# Designing a minibinder for a bacterial PilZ domain-containing protein

Target sequence: MTREIVEKRRFPRHKVYTSGQLEMFDGSFPVSVEELSIEGLKIRSSGSVAPETHVAIRISVGRDIVFHGQVVWVMNMLTGEEHMYQMGLQIDAILDRGKEIIDIAEREILIQDLVVIIKRV

Starting binder: PTYYEFSFGDDVYLALEVDDEGPDLDVDVYMSDDGDEYRPITHDELREFLEEYGDDLPDEMYDLLLRYLEQ

This is the structural model for those sequences.
């Protein structure tokens, strides 16, 4: 049996609810970060970005953490005439106060620290 | 009913129609390759979709799609 028969998620997803900023070269807009892990983010916003676009998500809760990633999916939820978007991102890079964190174990510690900080407020 | 439309790029689209006004939660699932013309997804197609995209989906949507497969 091969590894692809087992669950593909290798890292826990933490349900958080914190403000963030989606940043592109030509603009930015606010988002709510609803889930985070070392491999992915889920965000909610009144704005959206097309799948396959590369973006940065900035979270500033006592320290500046930036996630570089690619939008994997966009969900448009319609109830009545209101639009609300959720987006799933696959993470390419994580910067902690401007320094890229490459090591998987260090990323895991960073994510756990960030979750603790978010949940205290 | 609540309508959800997912776009994954590369002309992959999935739509869910969720009706929770009845006695049971009722979910219908559709697919499209152009974002305009949708058709009901087959169970085999949805299984292939979940193998590729399931880990990326919100947990609540993943659970709804699994419930659909039990029908």
């Amino acid at each position: 049996m091969t590894r692809e028969i087992v669950e593909k998620r290798r890292f826990p997803r933490h349900k958080v609810y914190t403000s963030g900023q989606l940043e592109m070269f030509d603009g930015s807009f606010p988002v709510s970060v609803e889930e985070l892990s070392i491999e992915g983010l889920k965000i909610r916003s009144s704005g959206s970005v097309a799948p396959e676009t590369h973006v940065a998500i900035r979270i500033s809760v006592g320290r500046d953490i930036v996630f570089h990633g690619q939008v994997v999916w966009v969900m448009n939820m319609l109830t009545g005439e209101e639009h609300m978007y959720q987006m799933g991102l696959q993470i390419d890079a994580i910067l902690d106060r401007g320094k890229e964190i490459i090591d998987i174990a260090e990323r895991e510690i960073l994510i756990q620290d960030l979750v603790v900080i978010i949940k205290r407020v | 009913p609540t309508y959800y439309e997912f776009s994954f790029g590369d002309d992959v689209y999935l739509a869910l129609e969720v009706d929770d006004e009845g006695p049971d939660l009722d979910v219908d699932v559709y697919m499209s390759d152009d974002g305009d013309e949708y058709r009901p997804i087959t169970h085999d197609e949805l299984r292939e979709f979940l193998e590729e995209y399931g880990d990326d989906l919100p947990d609540e949507m993943y659970d709804l799609l699994l419930r659909y497969l039990e029908q």

All structures and changes in binding described here are computed, not measured.

## The binder's first strand and first helix

Q: Can you tell me whether E5Q, in the binder's first strand, and D55S, in its first helix, together improve affinity?

A: Yes, predicted affinity improves, and this variant becomes the current lead. Q5 keeps the backbone hydrogen bond with target N76, while S55 still rests against target K8 and bonds through its backbone to R9 and R13. Elsewhere, binder D56 gains a hydrogen bond to target Q90, and binder D10 no longer sits near the like-charged target E52. Shedding negative charge may help, but neither substitution can be credited alone.

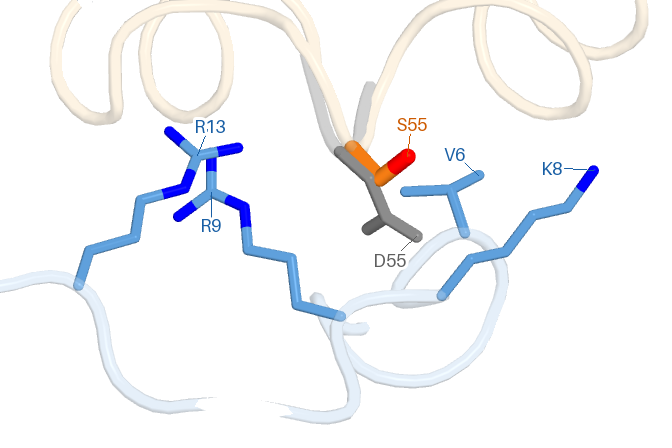
D55S beside target V6, K8, R9 and R13, with the old side chain gray, the new one orange and target residues blue. Each close-up shows one of several predicted models, with close polar atoms joined by dashes; only those that persist from model to model count as bonds in the text.

Q: Does Y4E, in the same strand, weaken or strengthen the association?

A: It is predicted to weaken it greatly. Y4 lies against target M75 and M77, whereas the glutamate variant cannot be placed reliably on the target. A charged side chain is probably a poor replacement for a ring beside these greasy methionines.

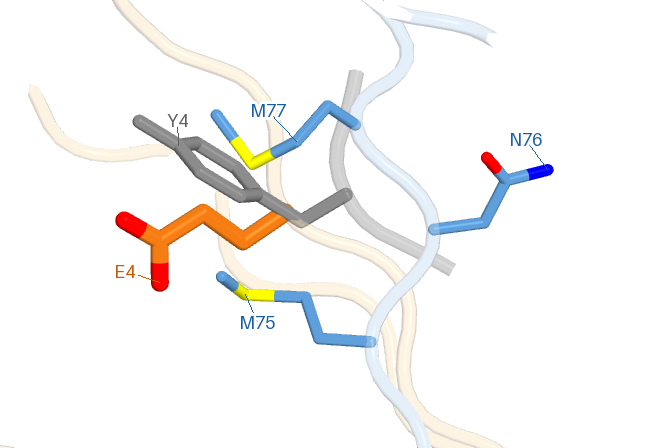
Y4E with target M75, N76 and M77.

Q: Is the F8Y variant, further along the strand, a weaker or stronger partner?

A: Apparently neither, in the model. Tyrosine keeps the phenylalanine's contact with target W73 and adds V72. The binder shifts, gaining a backbone bond from its G9 to target V72 but losing the bond from its D56 to target Q90, among other changes. Gains and losses may cancel, and F8 stays.

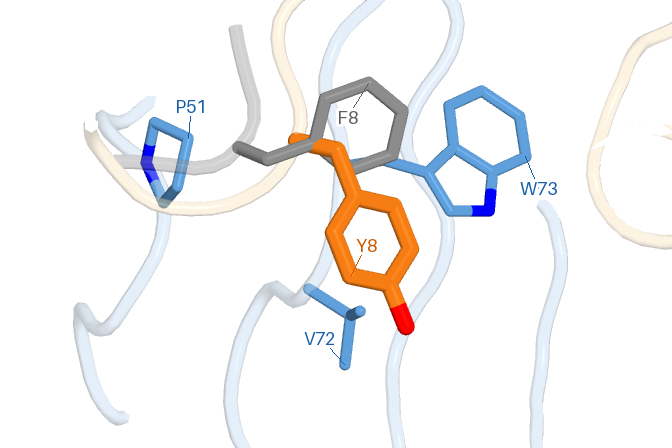
F8Y with target P51, V72 and W73.

Q: Does the strand substitution Q5S represent an improvement in binding?

A: No; predicted binding is neither better nor worse, so Q5 remains. Serine makes the same backbone hydrogen bond with target N76. Pairing between strands uses main-chain atoms, which may explain why a shorter side chain is tolerated.

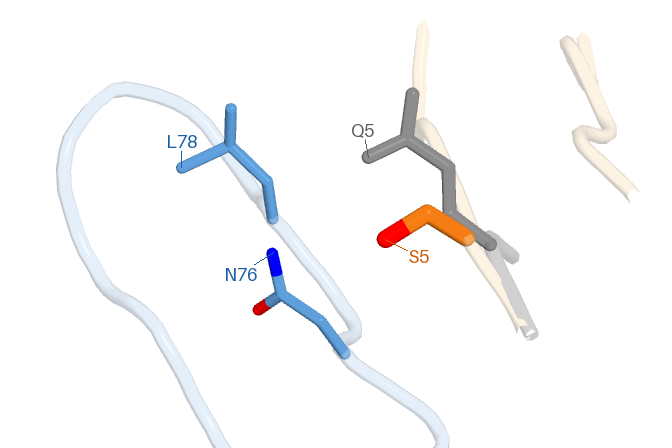
Q5S with target N76 and L78.

Q: Could you tell me whether F6M, in the middle of the strand, improves affinity?

A: Yes, modelled affinity improves, and the current lead now carries M6. Like the phenylalanine, it nestles against target W73 and M75. Binder M61 also comes into contact with target M75, though binder D56 loses its bond to target Q90. A flexible hydrophobic chain may fit this patch better than a rigid ring.

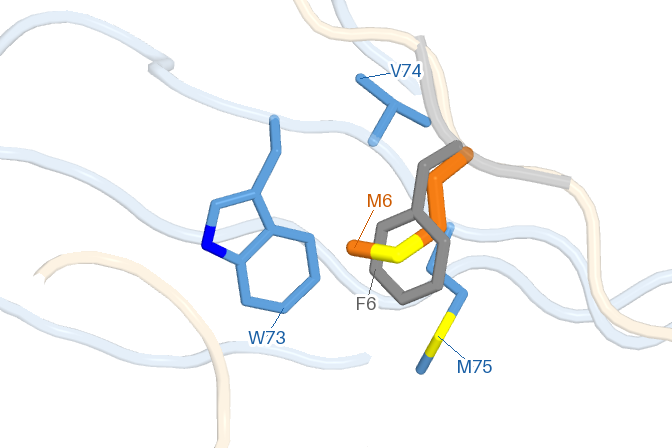
F6M with target W73, V74 and M75.

Q: Do the neighboring substitutions Q5K and M6S weaken or strengthen the association?

A: They weaken it sharply in the prediction, leaving no dependable bound arrangement. In the current lead, Q5 bonds to target N76 and touches L78, while M6 covers target W73 and M75. Small, polar serine probably cannot replace that cover, although the lysine may share the blame.

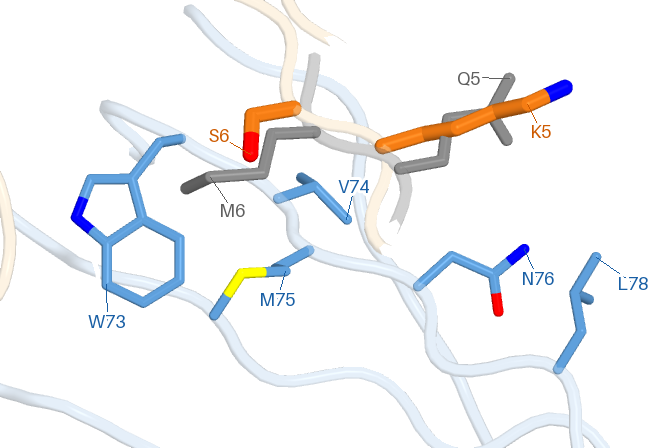
Q5K and M6S with target W73, V74, M75, N76 and L78.

## The second helix, the loop before it and the strand

Q: Is the variant with M61W and L66P, both in the binder's second helix, a weaker or stronger partner?

A: Much weaker, the model suggests. W61 still meets target M75, and P66 touches target T2 where leucine had no lasting contact. Binder D59 gains a salt bridge with target K15 but also nears the like-charged E35. Proline may disrupt the helix, or tryptophan may crowd the interface; this variant cannot tell them apart.

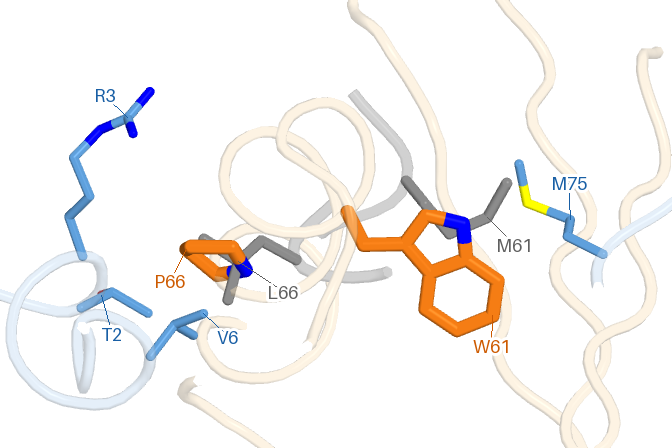
L66P and M61W with target T2, R3, V6 and M75.

Q: Does S7I, back in the strand, represent an improvement?

A: No, a predicted regression. Isoleucine keeps the serine's backbone bond with target V74 and adds contact with P51, while binder R47 loses touch with target M1. The branched side chain may be too bulky here, though the contacts do not settle the cause.

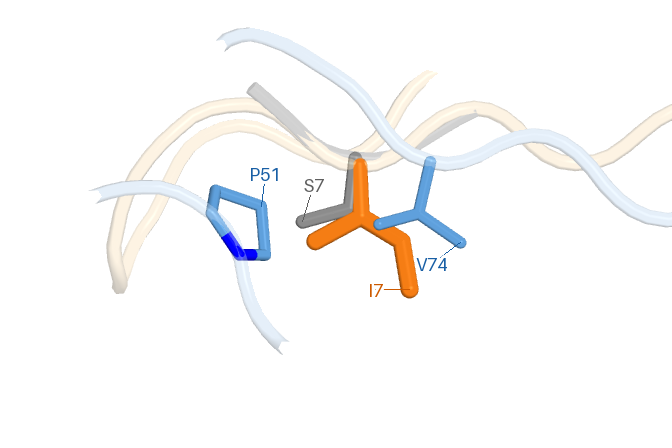
S7I with target P51 and V74.

Q: Can you tell me whether the strand substitution Y4H improves affinity?

A: No, computed affinity drops. Where tyrosine covers target M75 and M77, histidine only grazes M75, and neighboring binder Y3 loses its backbone bond with target L78. A smaller, more polar ring seems insufficient to anchor this end of the strand.

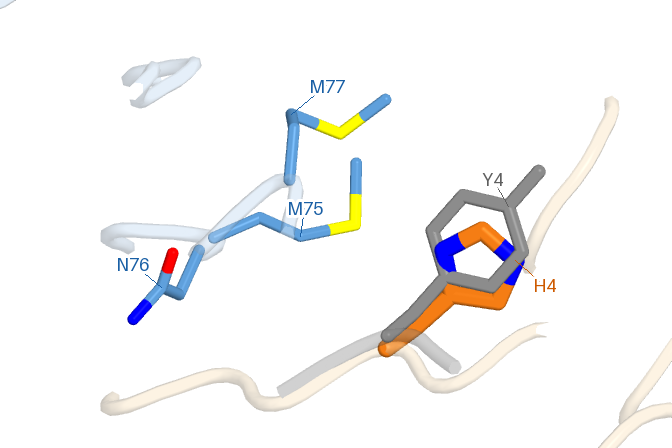
Y4H with target M75, N76 and M77.

Q: Does P58I, in the loop between the binder's helices, weaken or strengthen the association?

A: It is expected to weaken it severely. P58 sits against target K42 and W73, and with isoleucine the model finds no convincing complex. Since isoleucine is also nonpolar, proline's compact shape or its restraint on the loop is probably what matters.

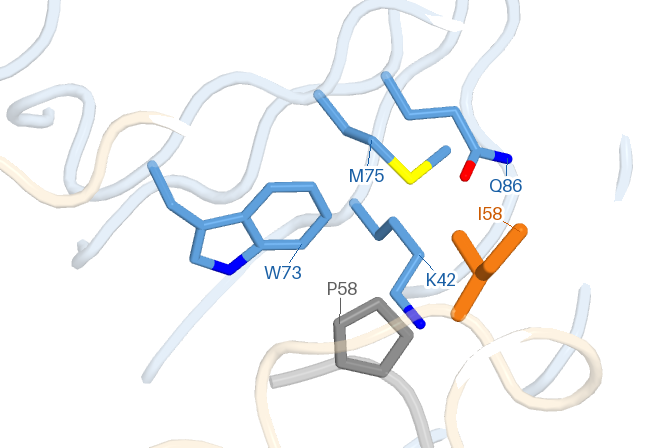
P58I with target K42, W73, M75 and Q86.

Q: Is the variant combining L50M, in the first helix, with P58R a weaker or stronger partner?

A: Far weaker, it appears from the prediction, and its placement on the target is uncertain. L50 has no lasting target contact, whereas arginine removes the proline from beside target K42 and W73 and brings a positive charge. The P58I result makes position 58 the likelier cause, but L50M is not tested separately.

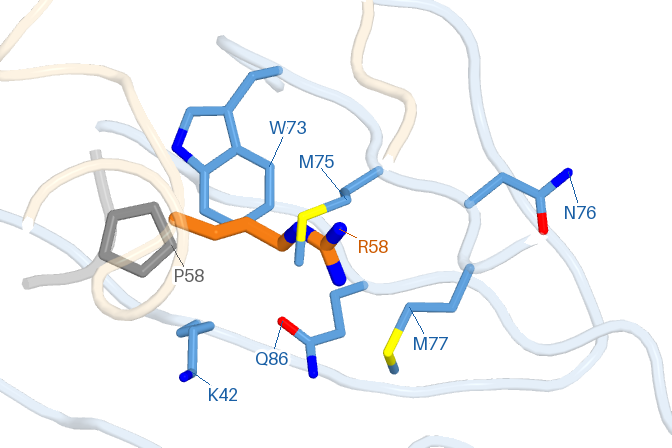
P58R, laid onto the earlier design's pose, with target K42, W73, M75, N76, M77 and Q86.

Q: Does Y4W, in the strand, represent an improvement?

A: No; modelled binding is about the same, and Y4 stays. Tryptophan retains the contacts with target M75 and M77 and adds N76, while binder Y3 reaches target T79. Taken with Y4E and Y4H, this suggests that the site needs a sizeable aromatic surface and that tyrosine already supplies enough.

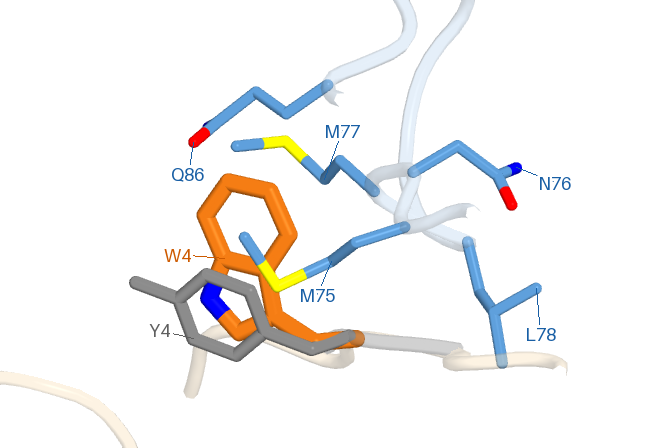
Y4W with target M75, N76, M77, L78 and Q86.

## The ends of the strand and the helical face

Q: Could you tell me whether Y3V and G9P, at either end of the strand, plus D56K in the first helix, improve affinity?

A: Yes, predicted affinity improves, and all three enter the current lead. V3 keeps the backbone pairing with target L78, now also leans on that leucine, and gains a backbone bond to T79. P9 settles against target P51 and E52, where glycine only skimmed P51. K56 retains the contacts with target V72 and W73 and adds a hydrogen bond to Q90.

Nearby, binder S7 meets target P51, and binder D10 forms a backbone bond to target E52 despite their like charges. Snugger strand ends plausibly help, but each substitution's share is unknown.

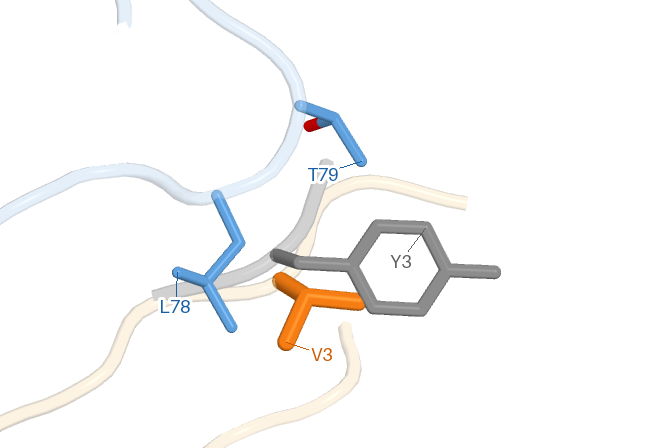
Y3V with target L78 and T79.

Q: Does M61I, in the second helix, weaken or strengthen the association?

A: It strengthens it in the model, and I61 joins the current lead. Both side chains rest against target M75, so the contacts alone do not explain the gain. Isoleucine is less flexible and may lose less freedom on binding.

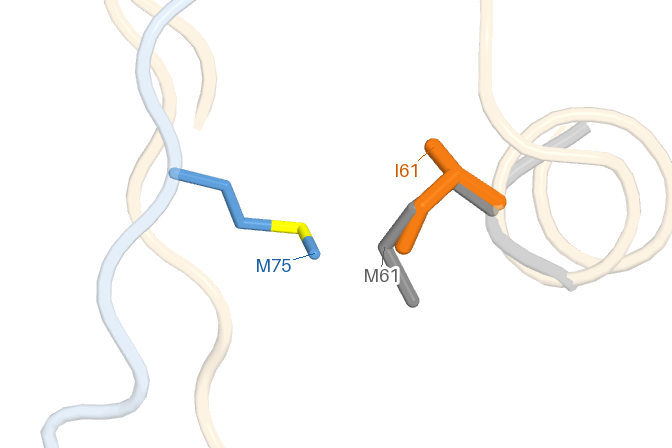
M61I with target M75.

Q: Is the E51W variant, in the first helix, a weaker or stronger partner?

A: Apparently neither, by prediction, so E51 is kept. Glutamate just brushes target I5, while tryptophan lies against target E4 and K8 and makes a backbone bond to K8. Contact with these charged, flexible side chains may be worth little.

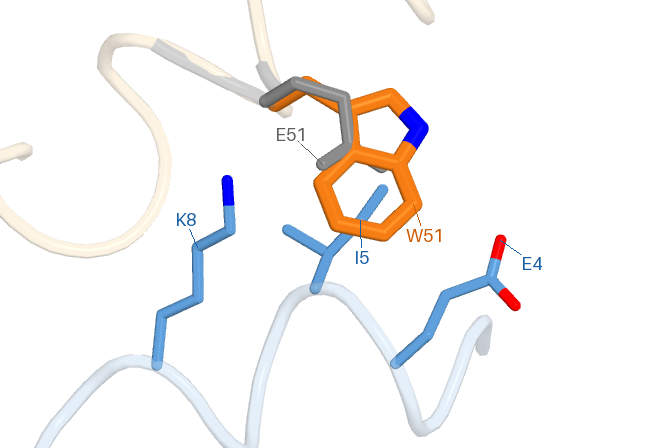
E51W with target E4, I5 and K8.

Q: Do S7A in the strand, L25T in a loop and Y53F in the first helix together represent an improvement?

A: No; computed binding holds level, and none is carried forward. A7 preserves the serine's contact with target P51 and backbone bond with V74, suggesting that the hydroxyl is dispensable. Binder position 25 makes no lasting contact either way, and F53 touches target V72 as lightly as tyrosine does.

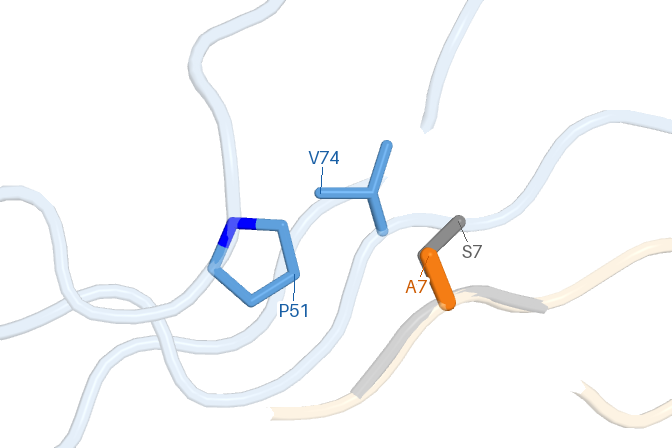
S7A with target P51 and V74.

Q: Can you tell me whether S7N in the strand, L57F in the loop between the helices and L69Y in the second helix improve affinity?

A: No, predicted affinity drops steeply. N7 keeps the contacts with target P51 and V74, and F57 keeps the backbone bonds to target R9 and R13. Y69 grazes target T2, where leucine had no lasting contact. None of this explains the loss. A larger residue at position 7 is a suspect, given S7I, but either new ring could also strain the binder.

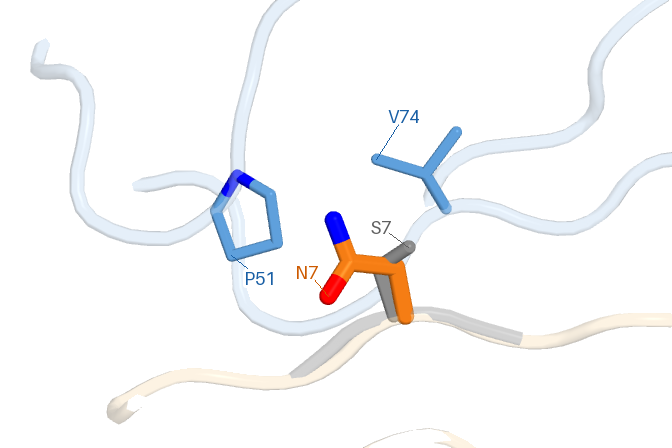
S7N with target P51 and V74.

## What this target wants from a binder

The best design overall carries Y3V, E5Q, F6M, G9P, D55S, D56K and M61I. It is predicted to bind far better than the starting binder, and its interface is modelled with confidence.

Its sequence: PTVYQMSFPDDVYLALEVDDEGPDLDVDVYMSDDGDEYRPITHDELREFLEEYGSKLPDEIYDLLLRYLEQ

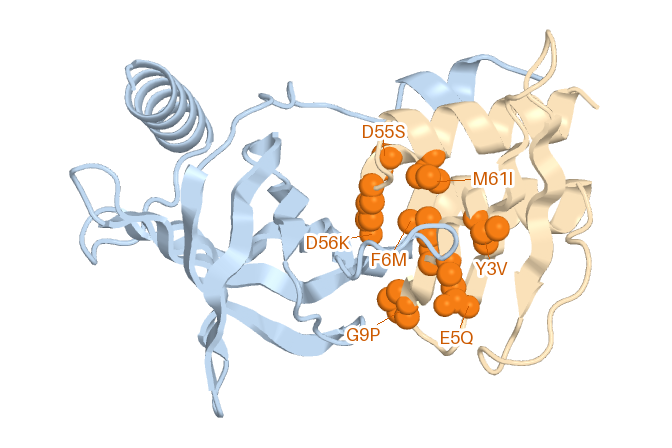
The whole final complex, with the target pale blue, the binder pale orange and side chains that differ from the start as orange spheres.

The predictions favor a binder strand that pairs with target V74, N76 and L78 through the backbone of positions 7, 5 and 3. The intervening side chains cover target W73, M75 and M77: tyrosine or tryptophan at 4, methionine at 6, and phenylalanine or tyrosine at 8. Position 7 appears to need something small, such as serine or alanine, while position 5 accepts glutamine or serine. V3, P9 and K56 are favored as a group.

Beside the strand, the models favor proline at binder position 58 against target W73, and isoleucine at 61 against M75. Binder S55 and L57 hold target R9 and R13 through backbone bonds, and binder D59 forms a salt bridge with R9.

The predictions argue against glutamate or histidine at 4, isoleucine at 7 and replacing P58. Less certainly, because they come with other substitutions, they disfavor serine at 6, asparagine at 7 and proline within the second helix. Extra contact alone is no guarantee of better predicted binding.